# Side-chain replacements in a minibinder against an AhpD family protein

The target is an alkylhydroperoxidase AhpD family core domain protein from Bacillota, possibly a single domain of it.

Target sequence: MNEAFKESGIAMPLKGGKTVTEENRYLTGLDLQNPLYGNEIAERYVWLPDDFAKALPAFLTELQFGDFASRAGLDSKTRELLIISALAALGGSEMQVKAHFNGALKAGNSKEEIVCVLVQAMPYMGIPRLFNALNSIREYFN

Starting binder sequence: SSLRDIAALGYLKTLLIGAAIFKDSGSSELRELANEILDEILNQVREFFGDPNDPAVQEVEALVDEIKSR

Computed backbone of the complex, before any changes:
């Protein structure tokens, strides 16, 4: 029940978009994460101490994918375009830009759509950051 | 938990950066999509935090209003 979310007679309760409970959050998140990224994060961080090597990938799976990405209001195609644009504009995240290019493709975006979005972000990035982002994804254009 | 709340706000702010980029683009299609995205970000922050007086909700609402006005 959304009783805690009240505002001055504005349309309340909000239409329910919540899709997960504490009991199913992990598996729901995994079902969304695996088609886009597989076990990439879990495999990448197995070298951490065991508690962290398990907890950090699970936290990402539960929160980002379970709590947020599972909602119907923002599809995976659009979400991945938003994320790759933000990462490129922040700079210094080229490994994540490359990973999200692959995720955006698997979410159903074309290579051309993804590049178009990166170019549209150029005022935030400047030309050097745009080329850094493009260089990170070069292998997908062979 | 407080860690979950911090991470949730960080994720939503990442989406807000993307929406701002779309809103500031030369593409009318991306600008209109940004408005729809911003409405969903509002739904997400309100449902996740629950309390309309939560500073995280108020911060995201202010950022959405500012981006929509561009």
């Amino acid at each position: 029940m959304n009783e805690a979310f009240k505002e001055s007679g504005i349309a309340m309760p909000l239409k329910g978009g919540k899709t997960v409970t504490e009991e199913n959050r992990y598996l729901t998140g995994l079902d969304l994460q695996n088609p886009l990224y597989g076990n990439e994060i879990a495999e990448r961080y197995v070298w951490l101490p065991d508690d962290f090597a398990k907890a950090l990938p699970a936290f990402l799976t539960e929160l980002q994918f379970g709590d947020f990405a599972s909602r119907a209001g923002l599809d995976s195609k659009t979400r991945e375009l938003l994320i790759i644009s933000a990462l490129a504009a922040l700079g210094g995240s080229e490994m994540q830009v490359k990973a999200h290019f692959n995720g955006a493709l698997k979410a159903g975006n074309s290579k051309e759509e993804i590049v178009c979005v990166l170019v549209q972000a150029m005022p935030y990035m400047g030309i050097p950051r745009l080329f850094n982002a493009l260089n990170s994804i070069r292998e997908y254009f062979n | 938990s407080s860690l979950r709340d911090i991470a949730a706000l960080g994720y939503l702010k990442t989406l807000l950066i993307g929406a701002a980029i779309f809103k500031d683009s030369g593409s009318s299609e991306l600008r209109e999509l940004a408005n729809e995205i911003l409405d969903e970000i509002l739904n997400q922050v309100r449902e996740f935090f629950g309390d309309p007086n939560d500073p995280a909700v108020q911060e995201v609402e202010a950022l959405v209003d500012e981006i929509k006005s561009r």

All structures and binding outcomes here come from computational prediction, not from measurement.

## 1. Ser25Asn

If Ser25Asn is applied to the starting binder, predicted binding goes down. Ser25 lies in the loop after the binder's first helix, against target Gln120. Asparagine keeps that contact, adds a hydrogen bond to the Gln120 backbone and reaches target Pro123. These gains do not explain the decline, and the starting design remains the parent.

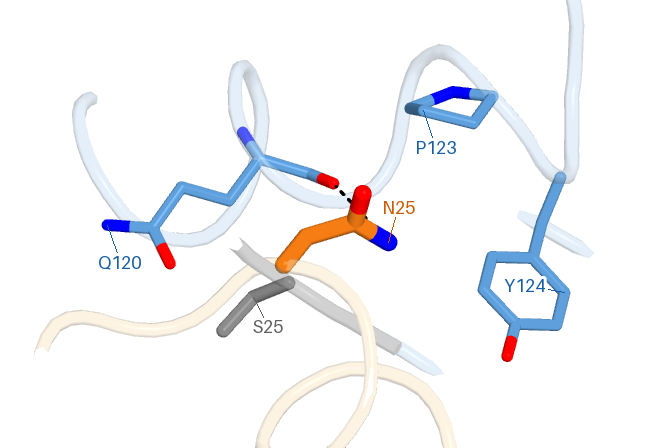
Ser25Asn near target Gln120, Pro123 and Tyr124, with the old side chain in gray, the new one in orange and target residues in blue. In every panel, a dashed line is a polar contact in that particular model; the description keeps to bonds found in a majority of the models.

## 2. Glu47Arg

The Glu47Arg change greatly hurts predicted binding. Glu47, in the binder's second helix, forms a salt bridge with target Arg71 and hydrogen bonds to the backbone of target Gly17 and Lys18. The variant cannot be placed reliably on the target, plausibly because it brings a positive charge beside Arg71.

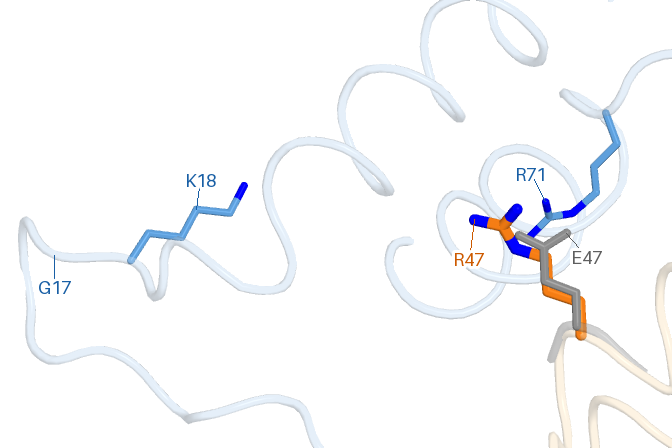
Glu47Arg with target Gly17, Lys18 and Arg71.

## 3. Tyr11Phe

Incorporating Tyr11Phe is expected to reduce affinity sharply. Tyr11, in the binder's first helix, rests against target Gln64 and Phe68. Removing only its hydroxyl leaves no dependable model of the complex. No hydrogen bond to the target is seen for that group, so the contacts do not account for the effect.

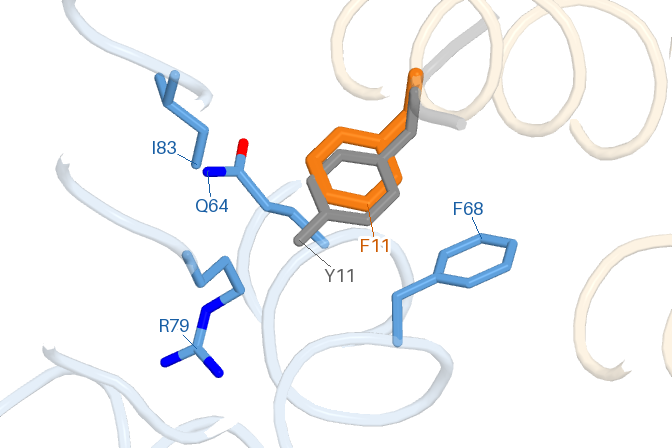
Tyr11Phe with target Gln64, Phe68, Arg79 and Ile83.

## 4. Leu15Ser

Applied to the parent, Leu15Ser strongly disfavors modelled binding. Leu15, in the first helix, lies against target Leu82, which serine hardly reaches. Binder Phe22 also loses Leu82, and binder Glu47 loses its hydrogen bond to target Lys18, although binder Ile37 gains target Leu74. A small polar residue probably leaves this hydrophobic patch underfilled.

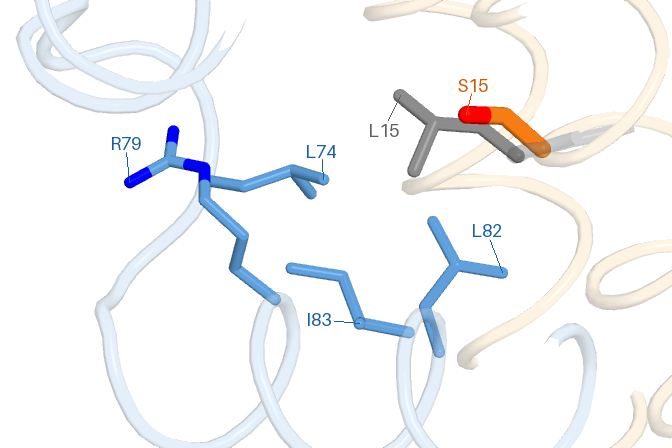
Leu15Ser with target Leu74, Arg79, Leu82 and Ile83.

## 5. Glu47Tyr

If the binder takes Glu47Tyr, predicted binding falls steeply. No credible binding arrangement emerges. A bulky, neutral ring cannot reproduce the glutamate's salt bridge with target Arg71 and may fit poorly against the target loop at Gly17 and Lys18.

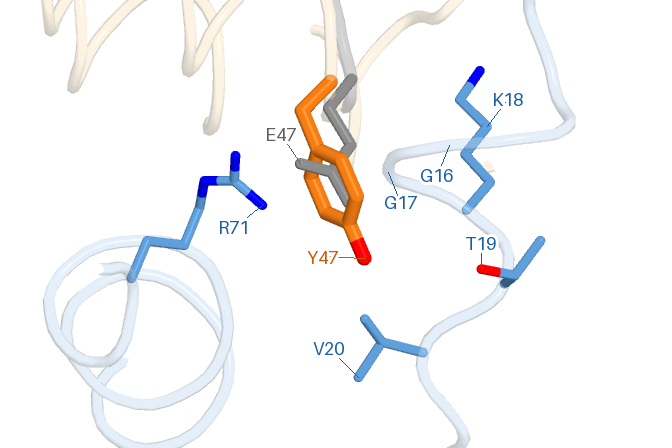
Glu47Tyr with target Gly16 through Val20 and Arg71.

## 6. Glu47Asp

The Glu47Asp change helps predicted binding. Aspartate retains the salt bridge with target Arg71 and the hydrogen bond to the target Gly17 backbone. It gives up the hydrogen bond to target Lys18 and now nestles against Arg71 instead of Gly17 and Lys18. The shorter side chain may hold the same charge in place with less flexibility. This variant becomes the parent.

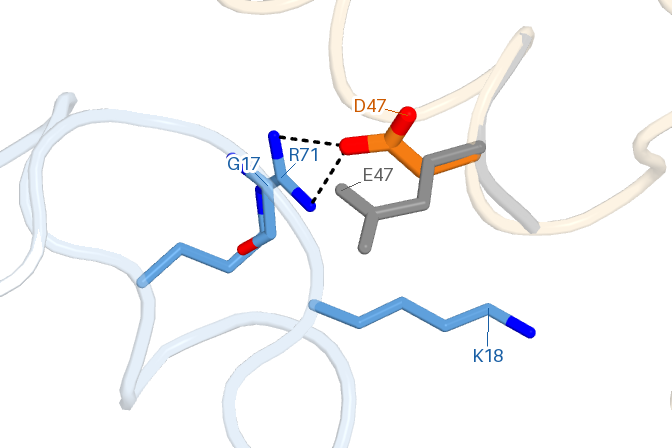
Glu47Asp with target Gly17, Lys18 and Arg71.

## 7. Arg4Lys

Incorporating Arg4Lys reduces computed affinity. Arg4, early in the first helix, leans on target Phe59 and forms a salt bridge with target Asp67. Lysine loses both but stays near the like charge of target Arg25. The backbone hydrogen bond from binder Ala20 to target Tyr124 also disappears. Charge alone seems insufficient here without arginine's reach and flat guanidinium group.

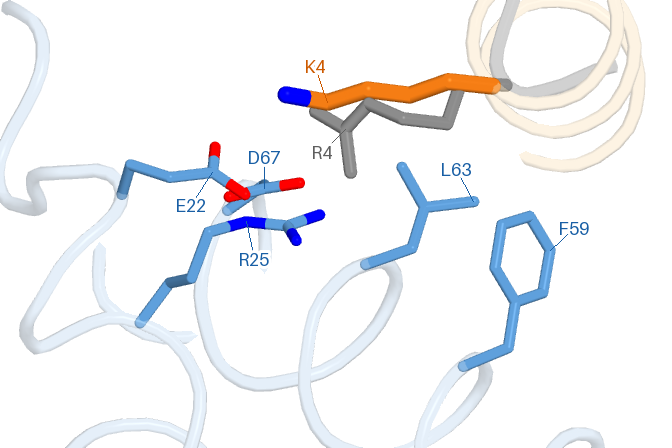
Arg4Lys with target Glu22, Arg25, Phe59, Leu63 and Asp67.

## 8. Leu12Phe

In the parent, Leu12Phe is predicted to disfavor binding heavily. Both side chains contact target Phe68 from the first helix. However, binder Ile21 loses its packing with target Gln120, and binder Asp47 loses its packing with target Arg71. The larger ring may shift the binder on the target while adding no new partner.

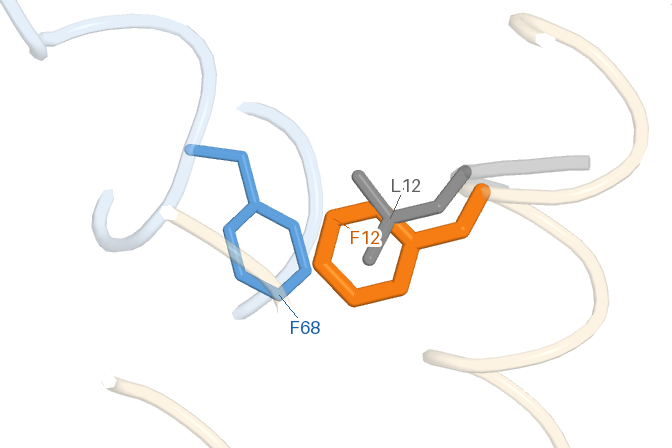
Leu12Phe with target Phe68.

## 9. Asp47Asn

If Asp47Asn is applied, binding is expected to drop substantially. Asparagine loses the salt bridge with target Arg71 and the hydrogen bond to target Gly17, and only grazes that region. Binder Phe48 gains a contact with target Asp67. Since asparagine is close to aspartate in size, negative charge appears to be the key property, consistent with the arginine and tyrosine variants.

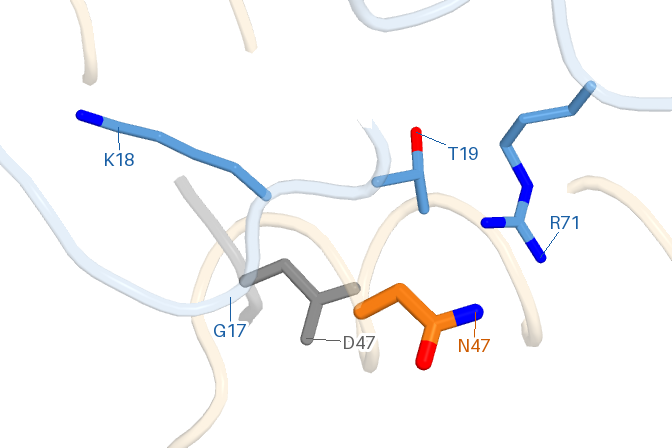
Asp47Asn with target Gly17, Lys18, Thr19 and Arg71.

## 10. Ile21Val

The Ile21Val change is roughly neutral for predicted binding. Ile21, late in the first helix, sits among target Ser85, Gln120, Ala121 and Tyr124. Valine keeps all but Gln120, which binder Leu30 picks up, while binder Ala20 and Asp24 lose their hydrogen bonds to Tyr124. The smaller branched residue seems to preserve enough packing, but the parent keeps isoleucine.

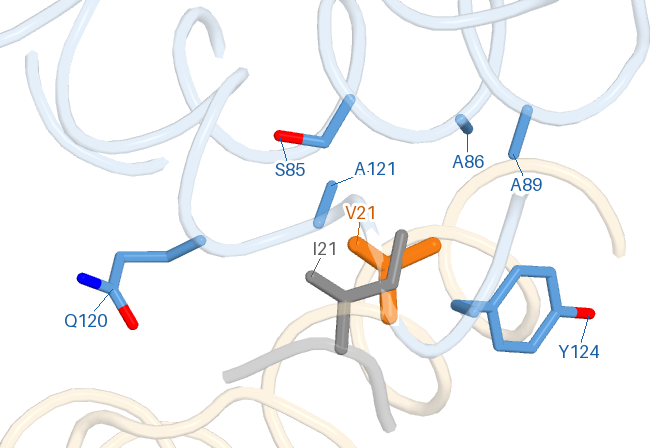
Ile21Val with target Ser85, Ala86, Ala89, Gln120, Ala121 and Tyr124.

## 11. Phe22Val

Incorporating Phe22Val markedly lowers predicted affinity. From the first helix, Phe22 covers target Leu81, Leu82 and Val117, whereas valine only brushes Leu82. Elsewhere, binder Ile17 loses target Leu90, binder Ile37 gains target Leu74, and binder Arg4 switches its salt bridge from target Asp67 to target Glu22. Valine is probably too small to span the three hydrophobic side chains.

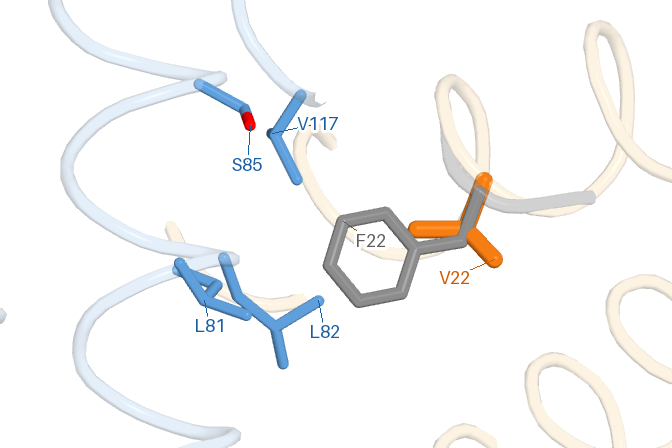
Phe22Val with target Leu81, Leu82, Ser85 and Val117.

## 12. Ile17His

Applied to the parent, Ile17His disfavors computed binding. Ile17, in the first helix, meets target Ala86 and Leu90, but histidine keeps only Ala86. Binder Ala20 and Asp24 also lose their hydrogen bonds to target Tyr124, amid other contact shifts in both directions. A polar ring is likely a poorer match for this aliphatic surface.

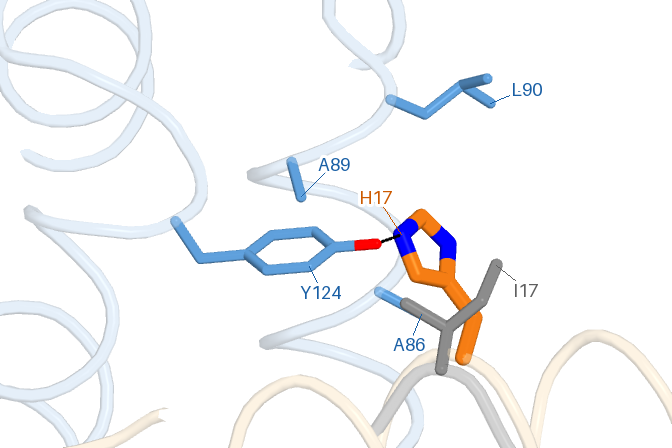
Ile17His with target Ala86, Ala89, Leu90 and Tyr124.

## 13. Tyr11Asp

If Tyr11Asp is introduced, predicted binding goes far down. The model finds no trustworthy placement for the variant. A short, charged side chain would remove the tyrosine's packing against target Gln64 and Phe68, and may be costly to bury beside an aromatic ring.

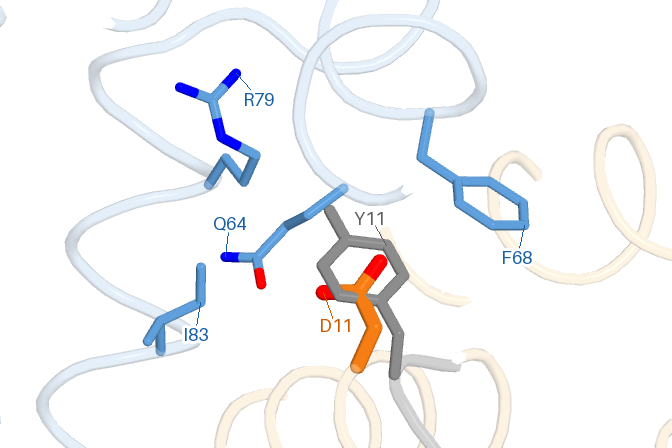
Tyr11Asp laid onto the parent's pose, with target Gln64, Phe68, Arg79 and Ile83.

## 14. Ile37Thr

The Ile37Thr change helps modelled binding. Ile37, in the second helix, contacts target Thr78 and Leu82. Threonine keeps Leu82 and exchanges Thr78 for target Leu74. Binder Leu15 now also reaches target Ile83, and binder Leu30 reaches target Gln120. With no new hydrogen bond evident, the smaller side chain may help by letting the binder settle more closely. This variant becomes the parent, carrying both Asp47 and Thr37.

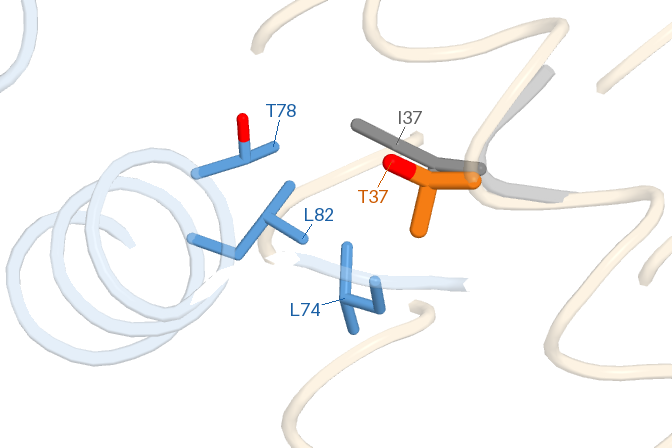
Ile37Thr with target Leu74, Thr78 and Leu82.

## 15. Tyr11Leu

Incorporating Tyr11Leu is expected to reduce affinity. Leucine maintains the contacts with target Gln64 and Phe68 and adds target Leu63. Binder Leu15 gains target Leu74, binder Ile17 loses target Leu90, and binder Arg4 trades target Asp67 for target Glu22. Hydrophobicity alone appears not to substitute for tyrosine, though the contacts leave unexplained why leucine is penalized less than phenylalanine.

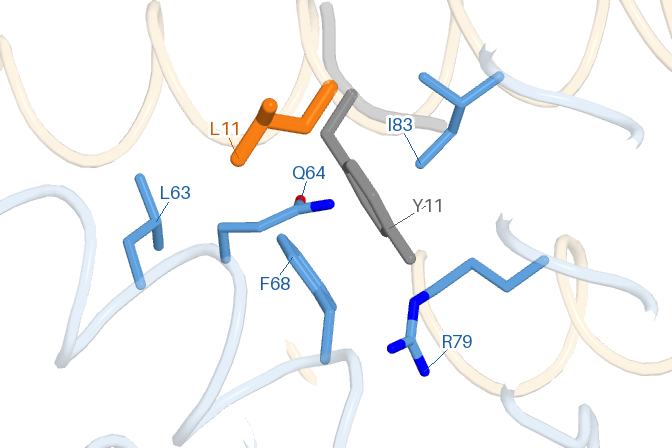
Tyr11Leu with target Leu63, Gln64, Phe68, Arg79 and Ile83.

## 16. Leu15Tyr

Applied to the parent, Leu15Tyr strongly disfavors predicted binding. Tyrosine keeps the leucine's contacts with target Leu82 and Ile83 and extends to target Arg79. Binder Thr14 and Glu40 gain contacts too, while binder Asp47 stops packing against target Arg71. The added contacts do not explain the loss, but together with the serine variant, the result suggests a site suited to a medium-sized nonpolar residue.

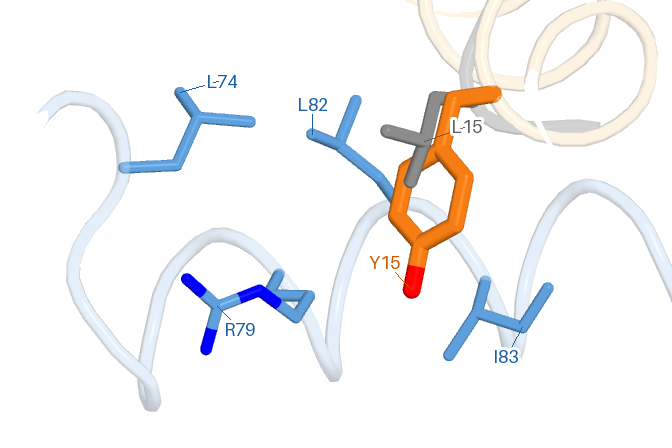
Leu15Tyr with target Leu74, Arg79, Leu82 and Ile83.

## 17. Ala8Phe

If Ala8Phe is applied, computed binding drops sharply. Ala8, in the first helix, presses its methyl group against target Phe68. The variant yields no reliable complex, probably because a ring has no room where the two proteins approach so closely.

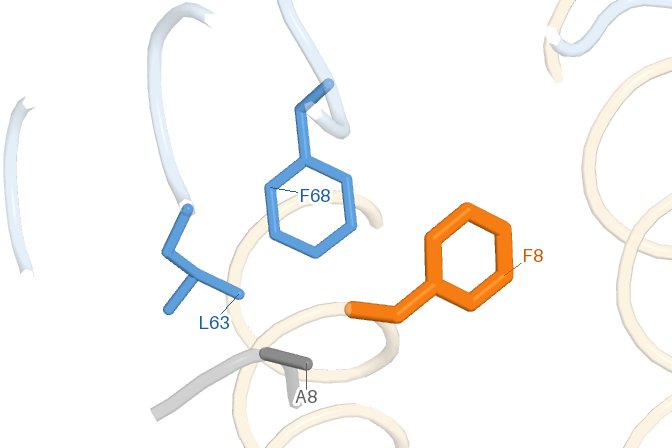
Ala8Phe with target Leu63 and Phe68.

## 18. Leu33Ile

The Leu33Ile change leaves predicted binding about the same. Leu33, in the second helix, touches target Thr78, and isoleucine makes only marginal contact there. Target Leu74 meanwhile passes from binder Thr37 to binder Leu15. The Thr78 contact seems to contribute little, and the parent keeps leucine.

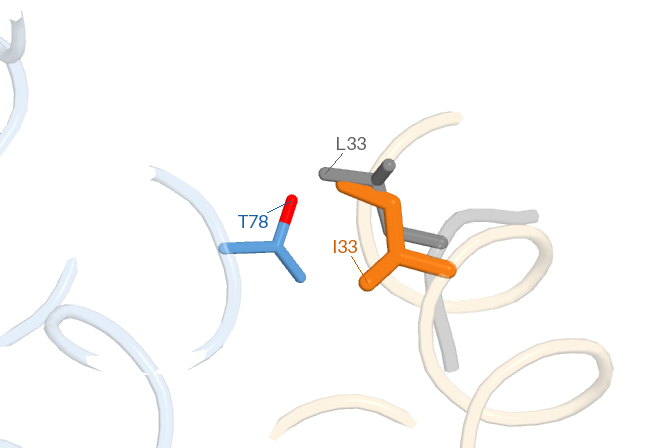
Leu33Ile with target Thr78.

## 19. Ala8Arg

Incorporating Ala8Arg greatly reduces predicted affinity. The alanine's close fit against target Phe68 gives way to a complex that cannot be modelled with confidence. Aromatic and charged replacements both fare poorly here, which points to their bulk as the likely cause.

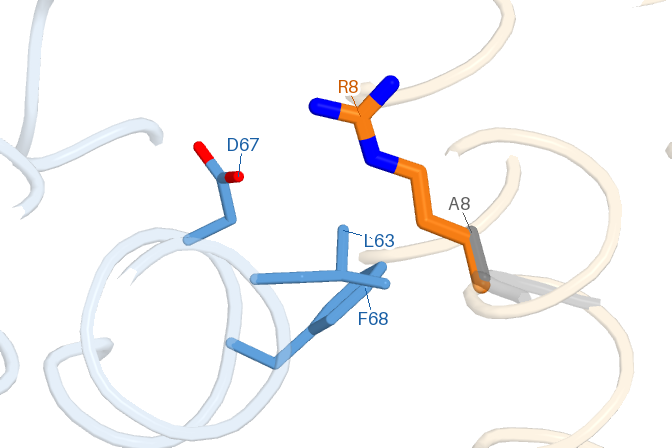
Ala8Arg laid onto the parent's pose, with target Leu63, Asp67 and Phe68.

## Best design and target preferences

The best design combines Glu47Asp and Ile37Thr. It is predicted to bind far better than the starting design, and its interface is modelled with confidence.

Final binder sequence: SSLRDIAALGYLKTLLIGAAIFKDSGSSELRELANETLDEILNQVRDFFGDPNDPAVQEVEALVDEIKSR

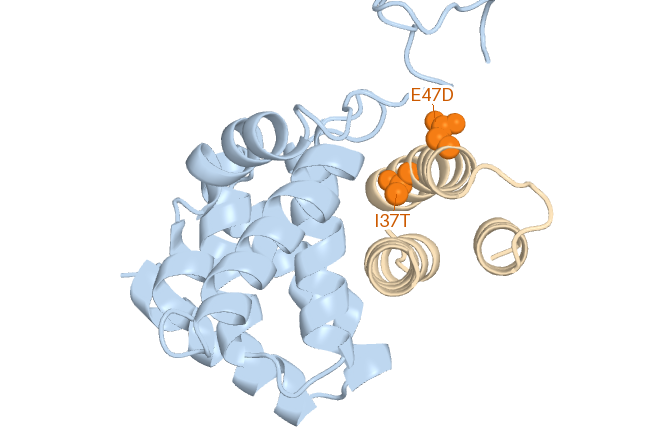
The final complex, with the target in pale blue, the binder in pale orange and the side chains that differ from the start as orange spheres.

The predictions favor a hydrophobic interface with closely matched side-chain sizes. Around target Phe68, the binder does best with a small alanine at position 8, tyrosine at 11 and leucine at 12. Along the target helix running through Leu81 to Leu90, it does best with leucine at 15, isoleucine at 17 and a large phenylalanine at 22. Threonine is preferred over isoleucine at binder position 37, beside target Leu74 and Leu82. Binder positions 21 and 33 tolerate the conservative aliphatic replacements tested.

Two charged anchors complete the modelled interface. Binder position 47 calls for a carboxylate, preferably aspartate, to pair with target Arg71 and the Gly17 backbone. Binder position 4 favors arginine over lysine for reaching target Phe59 and Asp67.

The predictions argue against added bulk at binder positions 8, 12 and 15, a smaller residue at 15 or 22, histidine at 17, asparagine at 25, replacement of Tyr11 and loss of the negative charge at 47. Extra contacts alone are a poor guide, since several variants gain them and are still predicted to bind less well.